Designing a minibinder against Glc operon protein GlcG

The target is GlcG from Pseudomonadota, modelled with this sequence: MRFARLAALGGGIAALTAGIAFAQVPQYGPNVTIEQARKMVAAGVVEAKKNNWPVAIAVVDTAGQLVAFERLDQTQTASTMIAQDKAVSAAMLRRPTKVIQDALAAGGAGVRFLGLRYASPVEGGIPITVDGKIVGGIGVSGVTSEQDGMVAAAGLAGLK

The starting design is a helical minibinder of 80 residues: MEELSFEERLRRYQKAYREADTLEEFLERVKGIPIKPEDIYWVYAWASAFLVIEGIDPESRASRSRKVLRALRKAAEEGR

Co-folded model of the target and the binder:
């Protein structure tokens, strides 16, 4: 009797059809426009200035290419590139950088993010979405990672 | 049958974000969407924007943001 046809099809597929989708990220849409990018940078700058937080703010498109950028006076010089790295990570890995930060803090398999070329493991990078699709990323650096994240969130609010 | 795709859930969260004026209203609007683990940090990011919009001071924002994140994680575990 042939046994090969029954062995694999039964229980695993029926029980776990939703499980194949558990690692989902949004699909890419059209790139963020310069007008949208400028609104977000401006909103982030307003928030940063209110709190006296010297930061750099970057908006990149879906391919991680810089669209808009502003660095406030007195910002640590590394933050020019770190803000861009956070924006690139958010856009190209299609998840907030805080996801990566928390995965590393938990240890285990999450440590593998350190080996990824575009991964920034520090809060302050958030994907920009329109109609459920990623159109770019915003990244902020210059103060604590929580404060960078607050400025990035203010940038998102600029498109509201 | 009505299991929403990730893209459709994200679209609905973004609509809630666009239409709400406060964190409380935003969270109320997203209650009807079954949150999945992959959604948590997206909803968290938009919730954090409302703390900025409402003018909550930075120290209070940090505490409230962490509370929001914990609540979203719990909801995702319970809702599966």
């Amino acid at each position: 009797m042939r046994f090969a046809r029954l062995a694999a099809l039964g229980g695993g597929i029926a029980a776990l059809t939703a499980g194949i989708a558990f690692a989902q990220v949004p699909q890419y849409g059209p790139n963020v426009t310069i007008e949208q990018a400028r609104k977000m940078v401006a909103a982030g700058v307003v928030e940063a200035k209110k709190n006296n937080w010297p930061v750099a703010i970057a908006v990149v498109d879906t391919a991680g290419q810089l669209v808009a950028f502003e660095r406030l006076d007195q910002t640590q010089t590394a933050s020019t590139m770190i803000a861009q790295d956070k924006a690139v990570s958010a856009a190209m890995l299609r998840r907030p950088t805080k996801v990566i930060q928390d995965a590393l803090a938990a240890g285990g398999a999450g440590v593998r993010f350190l080996g990824l070329r575009y991964a920034s493991p520090v809060e302050g990078g958030i994907p920009i979405t329109v109609d459920g699709k990623i159109v770019g990323g915003i990244g902020v650096s210059g103060v604590t990672s929580e404060q960078d994240g607050m400025v990035a969130a203010a940038g998102l609010a600029g498109l509201k | 049958m009505e299991e929403l795709s990730f893209e459709e859930r994200l679209r609905r969260y973004q609509k809630a974000y666009r239409e709400a004026d406060t964190l409380e209203e935003f969270l109320e609007r997203v209650k009807g969407i079954p949150i999945k683990p992959e959604d948590i940090y997206w909803v968290y990011a938009w919730a954090s924007a409302f703390l900025v919009i409402e003018g909550i001071d930075p120290e209070s924002r940090a505490s409230r943001s962490r509370k929001v994140l914990r609540a979203l994680r719990k909801a995702a575990e319970e809702g599966r």

The site on the target is chemically mixed. It includes a loop running through Gln24, Val25 and Pro26, strand residues such as Ile126 and Pro127, and a helix carrying Met150, Ala153, Leu156 and Ala157 that leads to the terminal Lys160. Other helices contribute the charged Glu47 and Lys98, and another loop supplies Trp53.

All structures and outcomes are computed rather than measured, with each substitution's effect inferred from the predicted interface. Every design is made from, and compared with, the best one so far, called the template.

The first design carries Arg11→Tyr in binder helix 1, and predicted affinity falls. A flexible, positively charged side chain gives way to an aromatic one, but neither version can be placed reliably on the target, so there are no contacts to explain the difference. The starting sequence remains the template.

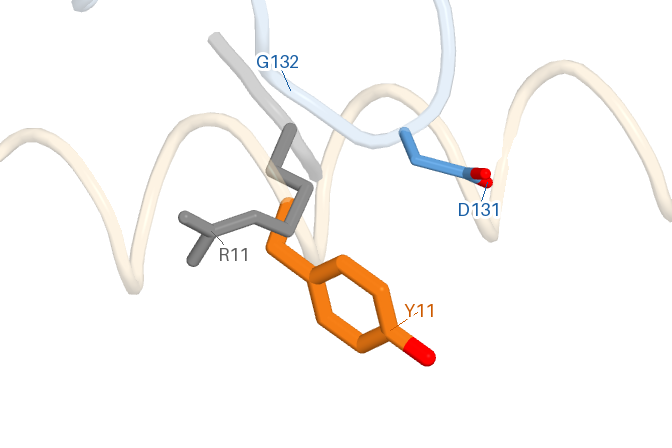
Arg11→Tyr is shown with the old side chain in gray, the new one in orange, and target Asp131 and Gly132 in blue. In every panel, a dashed line is a polar contact in that particular model; the discussion ignores those that don't recur across predictions.

Ala45→Thr, in helix 3, brings a large predicted gain. The binder now takes a defined position on the target, with Thr45 resting against target Ile126. Threonine adds a methyl group and a hydroxyl to alanine, and the extra bulk probably lets it reach a nonpolar surface that alanine is too short to cover. This design becomes the template.

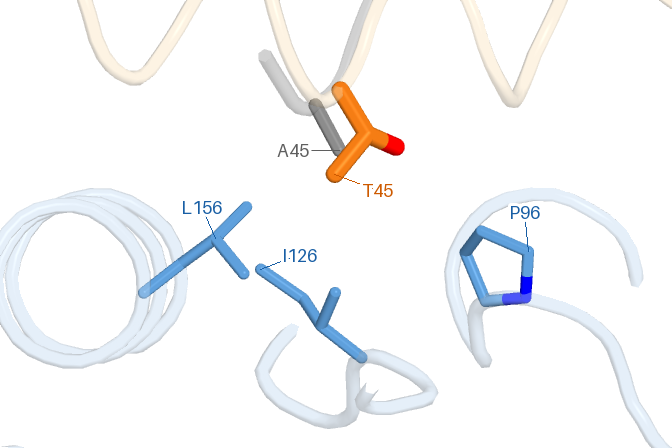
Ala45→Thr is shown with target Pro96, Ile126 and Leu156.

Next door, Tyr44→Glu is predicted to impair binding. The tyrosine lies against target Lys98, and the glutamate forms a salt bridge with the same residue. Pairing opposite charges looks attractive, but most of a lysine side chain is hydrocarbon, and an exposed salt bridge must compete with water. The ion pair may be worth less than the packing it replaces. Tyr44 stays.

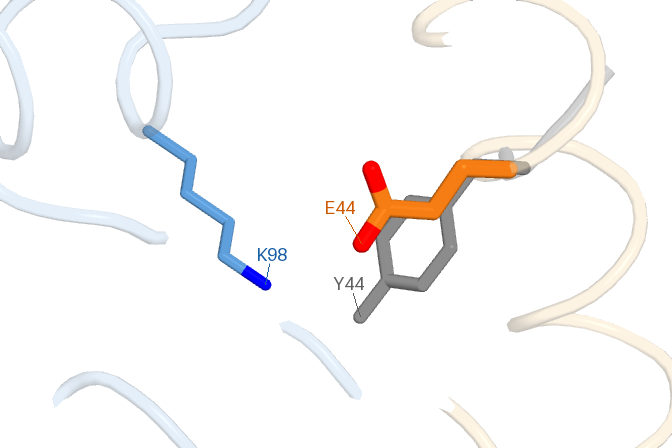
Tyr44→Glu appears beside target Lys98.

Ala20→Asp, in the loop after helix 1, causes a large predicted loss. In the template, the backbone of Ala20 forms a hydrogen bond to target Lys160; with aspartate, the binder has no dependable placement. A backbone contact does not by itself explain a side-chain preference, but a larger, charged residue might disturb the loop that presents it. The substitution is dropped.

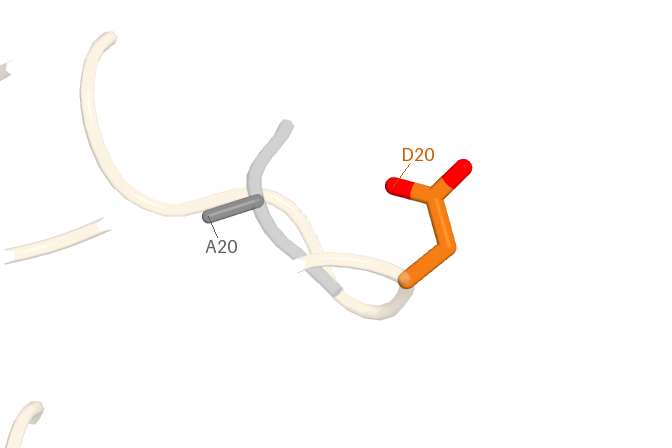
Ala20→Asp is laid onto the template's pose, with no target residue near enough to be drawn.

With Glu38→Ala in helix 3, predicted affinity rises. Glutamate only grazes target Ala23 and Gln24, whereas alanine settles against Gln24. A small, neutral side chain probably approaches this part of the target more easily than a carboxylate that has to shed water, and alanine also suits a helix. The template now carries Ala38 along with Thr45.

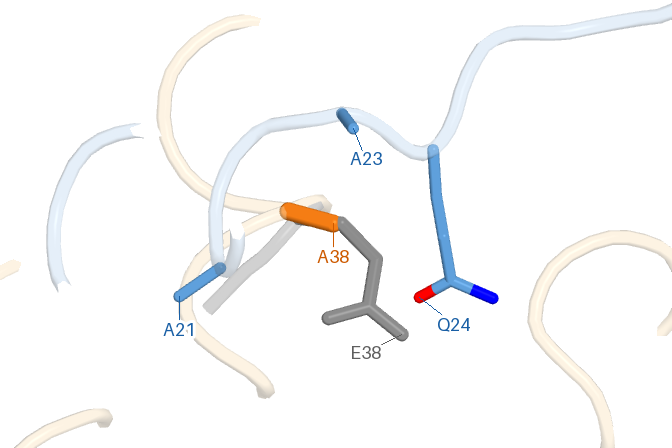
Glu38→Ala is shown with target Ala21, Ala23 and Gln24.

The next design combines Phe6→Thr and Tyr17→Gln, both in helix 1, and is predicted to be very harmful. In the template, Phe6 covers target Gln24, Val25 and Pro26, while Tyr17 leans on target Lys160 and hydrogen bonds to it through the backbone. Once both rings are replaced with smaller polar groups, the binder's position becomes uncertain. Lost packing is a plausible cause, although this design cannot divide the blame between the substitutions. Neither is kept.

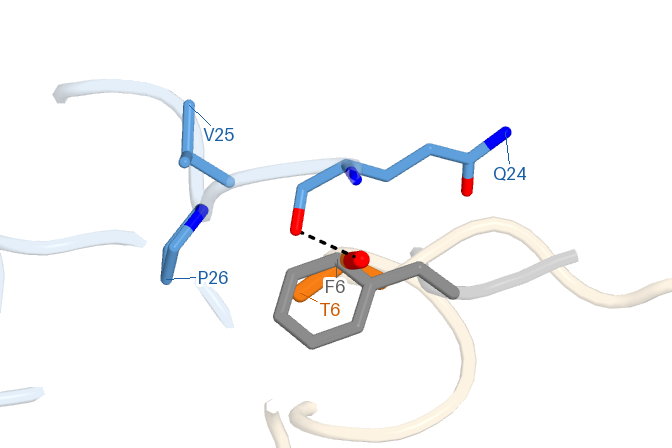
Phe6→Thr is shown with target Gln24, Val25 and Pro26.

Ala49→Ser, in helix 3, gives a predicted loss. Alanine makes only glancing contact with target Ala153, Leu156 and Ala157, and serine sits more firmly against Ala153. Closer contact need not be favorable, however. These target side chains are all nonpolar, so the hydroxyl may give up water without finding a hydrogen-bonding partner in return. The template keeps Ala49.

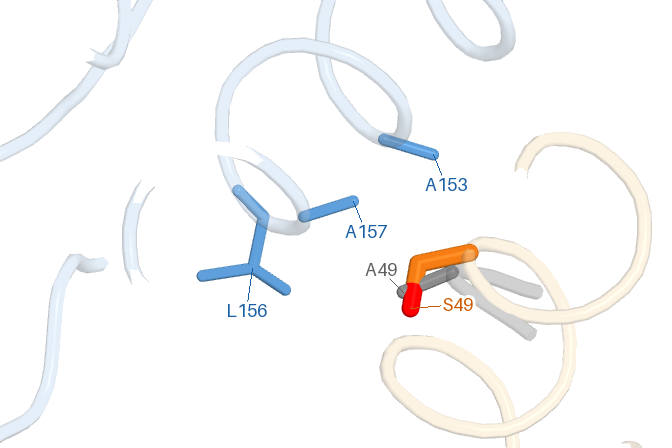
Ala49→Ser appears with target Ala153, Leu156 and Ala157.

When Ala38→Gly in helix 3 is paired with Arg61→Ile in helix 4, predicted affinity falls steeply. Glycine removes the methyl group that meets target Gln24 and tends to loosen a helix. Isoleucine replaces an arginine that forms a salt bridge with target Glu47 and lies along target Met150. No reliable complex emerges, and either substitution or both could be responsible. The template is unchanged.

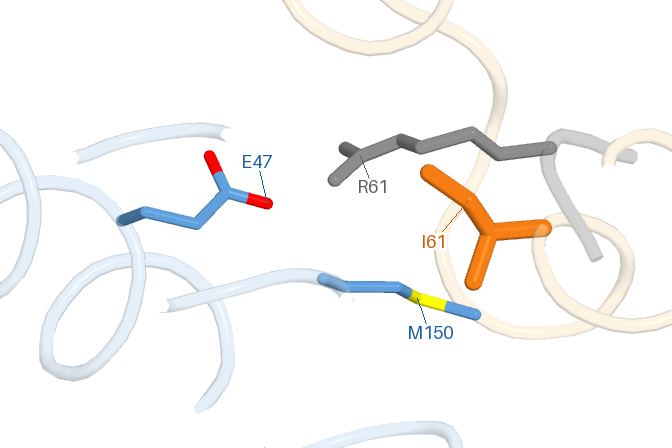
Arg61→Ile is laid onto the template's pose, with target Glu47 and Met150.

Arg61→Asn, made alone, is predicted to impair binding severely. The binder again loses its defined position, and this time the effect belongs to position 61. Asparagine is polar, but it is short and neutral. The likely inference is that arginine supplies both the charge to pair with target Glu47 and the length to reach it. Arg61 is retained.

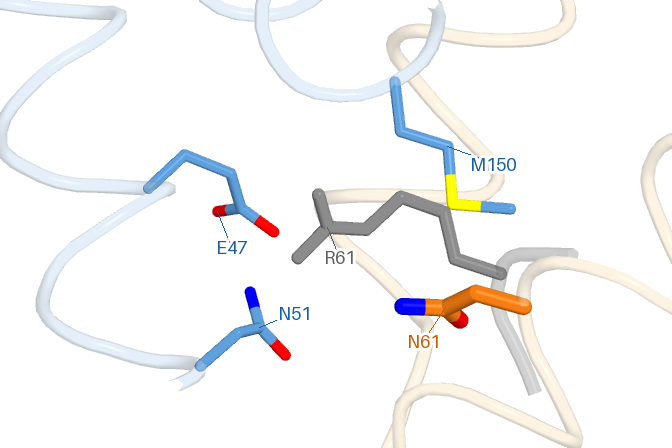
Arg61→Asn is shown with target Glu47, Asn51 and Met150.

Phe6→Val, in helix 1, produces a large predicted loss. Without the ring that spans target Gln24, Val25 and Pro26, the binder has no clear seat on the target. Valine is also hydrophobic, so nonpolar character alone appears insufficient. This loop seems to need the reach and flat face of phenylalanine, a reading that also fits the earlier design containing Thr6. Phe6 remains.

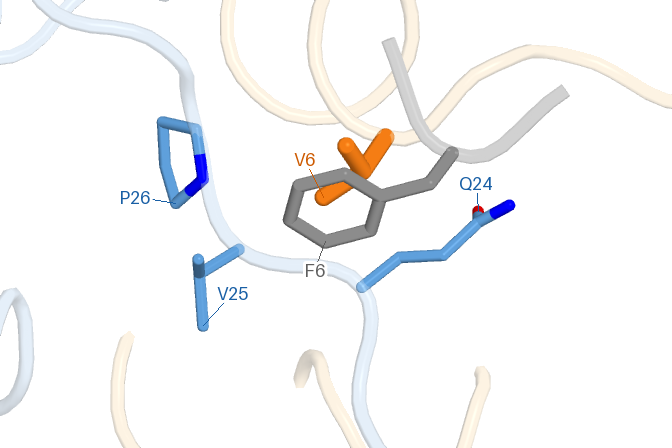
Phe6→Val appears with target Gln24, Val25 and Pro26.

Glu77→Phe, near the end of helix 4, is predicted to be harmful. Neither residue makes a consistent contact with the target in this comparison, so the contacts leave the result unexplained. The template keeps its glutamate.

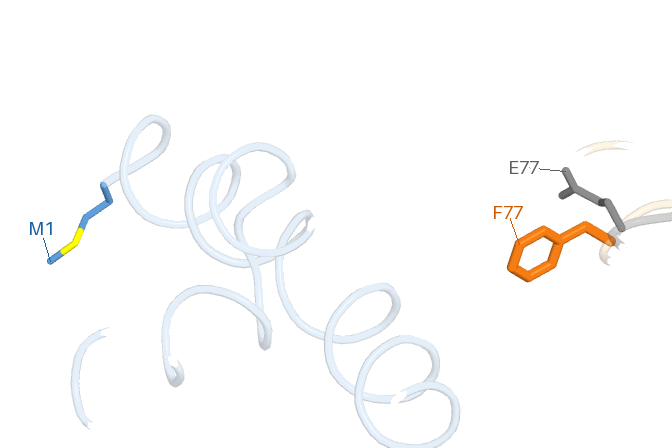
Glu77→Phe is shown with target Met1.

Tyr44→Phe removes just a hydroxyl from helix 3, and predicted affinity falls. Both rings lie against target Lys98, so no lost contact accounts for the difference, though the hydroxyl may suit the polar surroundings. Taken with the glutamate design, this suggests that position 44 benefits from having both a ring and a polar tip. Tyrosine is kept.

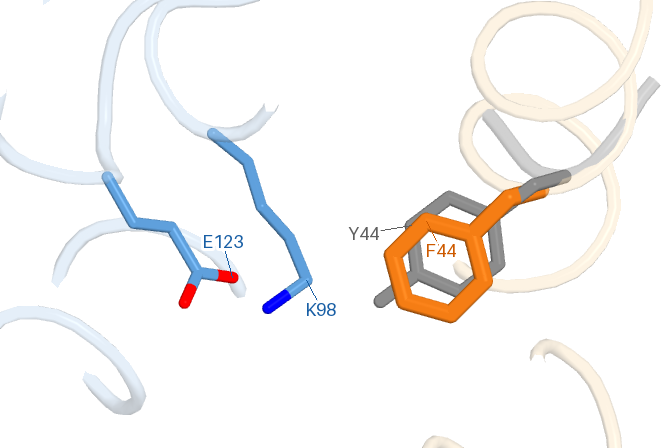
Tyr44→Phe is shown with target Lys98 and Glu123.

Phe50→Asn in helix 3 and Pro58→Glu in helix 4 together bring a large predicted loss. Phe50 rests against target Lys160, which Asn50 hardly reaches. Glu58 preserves proline's contact with target Trp53, adds packing against target Gln147 and Met150, and hydrogen bonds to Gln147. Elsewhere, binder Ala49 and Val52 gain contacts with target Ala153 and Glu47, respectively, but binder Gln14 loses its packing against target Val130 and its hydrogen bonds to the backbone of Asp131 and Gly132. The new contacts apparently fail to repay what is lost. Neither substitution can be singled out, and both are discarded.

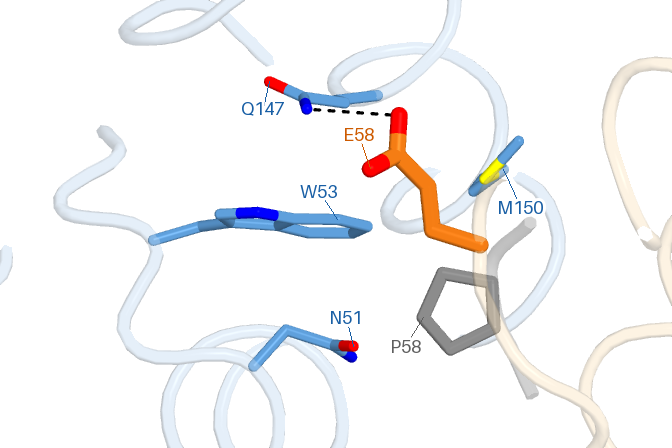
Pro58→Glu is shown with target Asn51, Trp53, Gln147 and Met150.

With Pro58→Asn alone, predicted affinity falls sharply. Asparagine still meets target Trp53 and adds a hydrogen bond to target Asn51. However, binder Val52 comes away from target Ala153, and binder Arg61 from target Met150. Proline's ring restricts the backbone, and it may hold this end of helix 4 in a shape that serves the wider interface. That would fit both designs that replace it, since each gains a local hydrogen bond while losing contacts elsewhere. Pro58 stays.

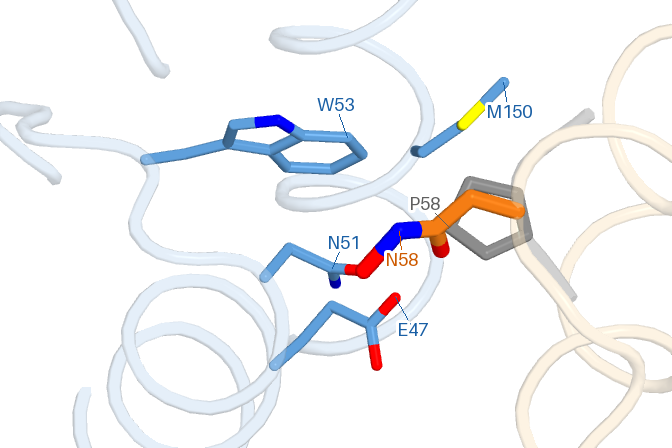
Pro58→Asn appears with target Glu47, Asn51, Trp53 and Met150.

Trp42→Phe and Phe50→Leu, both in helix 3, are together predicted to improve binding. Tryptophan contacts target Pro26, Pro127, Thr129 and Ile134, of which phenylalanine keeps only the prolines. Leu50 maintains the packing against target Lys160. Binder Thr45 now reaches target Pro96 and binder Ala49 meets target Ala157, while Val52 and Arg61 lose their packing against target Ala153 and Met150. Smaller side chains that remain hydrophobic may let helix 3 settle more comfortably, but the credit belongs to the pair. Both enter the template.

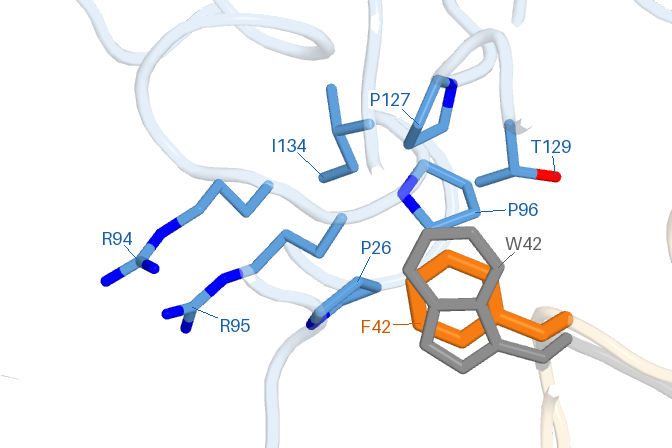
Trp42→Phe is shown with target residues including Pro26, Pro127, Thr129 and Ile134.

Arg18→Glu reverses a charge in helix 1 and is predicted to be helpful. Both residues hydrogen bond to target Lys160 through their backbone. The binder shifts on the target, and its Thr45 loses the contact with target Pro96. These changes do not explain the gain directly. One possibility is that a negative side chain is more welcome near the lysine than a positive one, even without a salt bridge. Glu18 is carried forward.

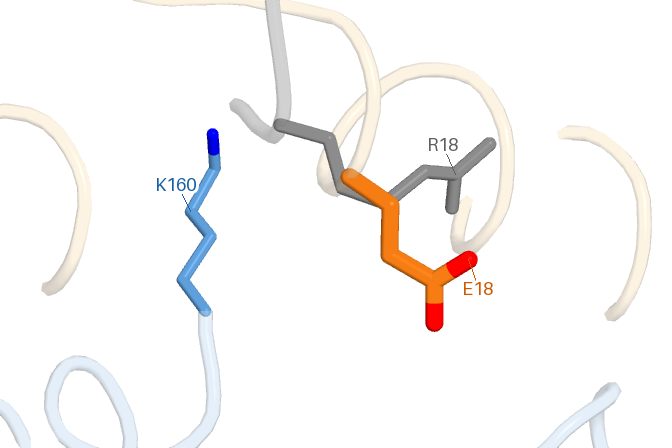
Arg18→Glu appears beside target Lys160.

At the adjacent position, Tyr17→Trp gives a predicted loss. Tryptophan preserves the packing and backbone hydrogen bond with target Lys160 and extends to target Leu156 and Ala157. The binder also moves, bringing its Ala49 against target Ala153 and drawing its Leu10 away from target Gly132. The larger ring may gain local contact at the expense of the fit farther along helix 1. Tyr17 is retained.

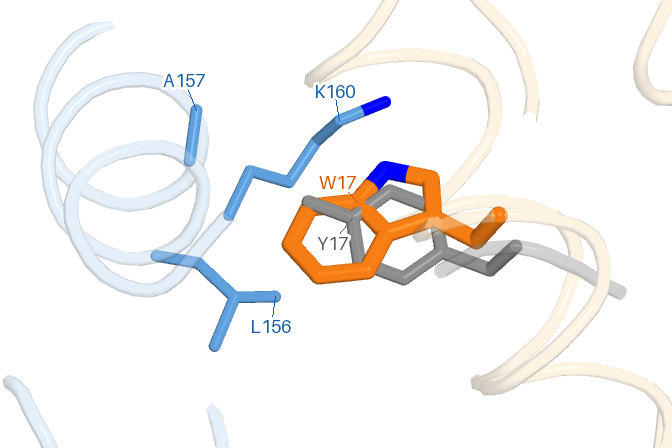
Tyr17→Trp is shown with target Leu156, Ala157 and Lys160.

The best design overall combines Arg18→Glu, Glu38→Ala, Trp42→Phe, Ala45→Thr and Phe50→Leu. It represents a large predicted gain over the start, and its interface is modelled with confidence.

Its sequence is: MEELSFEERLRRYQKAYEEADTLEEFLERVKGIPIKPADIYFVYTWASALLVIEGIDPESRASRSRKVLRALRKAAEEGR

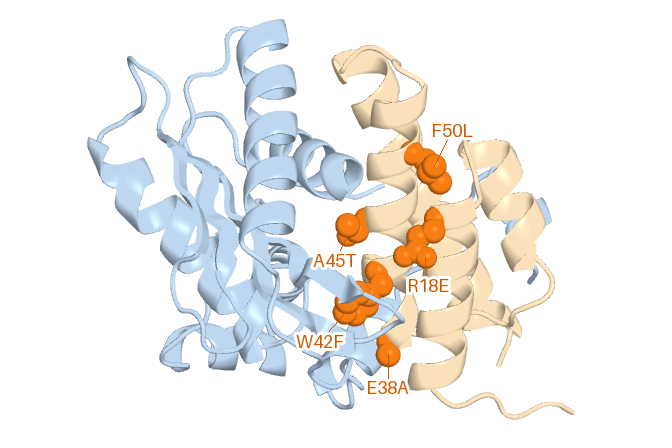
The whole final complex shows the target in pale blue, the binder in pale orange, and the side chains that differ from the start as orange spheres.

Against this target, the predictions favor a helix 3 with closely fitted, mostly nonpolar contacts. Threonine at binder position 45, against target Ile126, gives the largest predicted gain. Alanine is preferred to glutamate at position 38, beside target Gln24, and to serine at position 49, facing the target's last helix. Phe42 and Leu50 are favored as a pair, and tyrosine is the best of the residues tried at position 44, against target Lys98.

In the other helices, the predictions favor an aromatic ring at position 6 for the target loop around Pro26, proline at 58 against target Trp53, and a long, positive side chain at 61 for target Glu47. Around target Lys160, they favor binder Tyr17, Glu18 and Ala20. The final model also has binder Gln14 hydrogen bonding to the target backbone, binder Tyr41 to target Asp102, and salt bridges from binder Glu7, Arg66 and Arg73 to target Lys133, Glu146 and Asp102, respectively, although no substitution tests these positions.

The predictions argue against shrinking Phe6 or Arg61, replacing Pro58, placing aspartate at position 20 or enlarging Tyr17. They also discourage pursuing an extra salt bridge or hydrogen bond at the expense of packing already in place.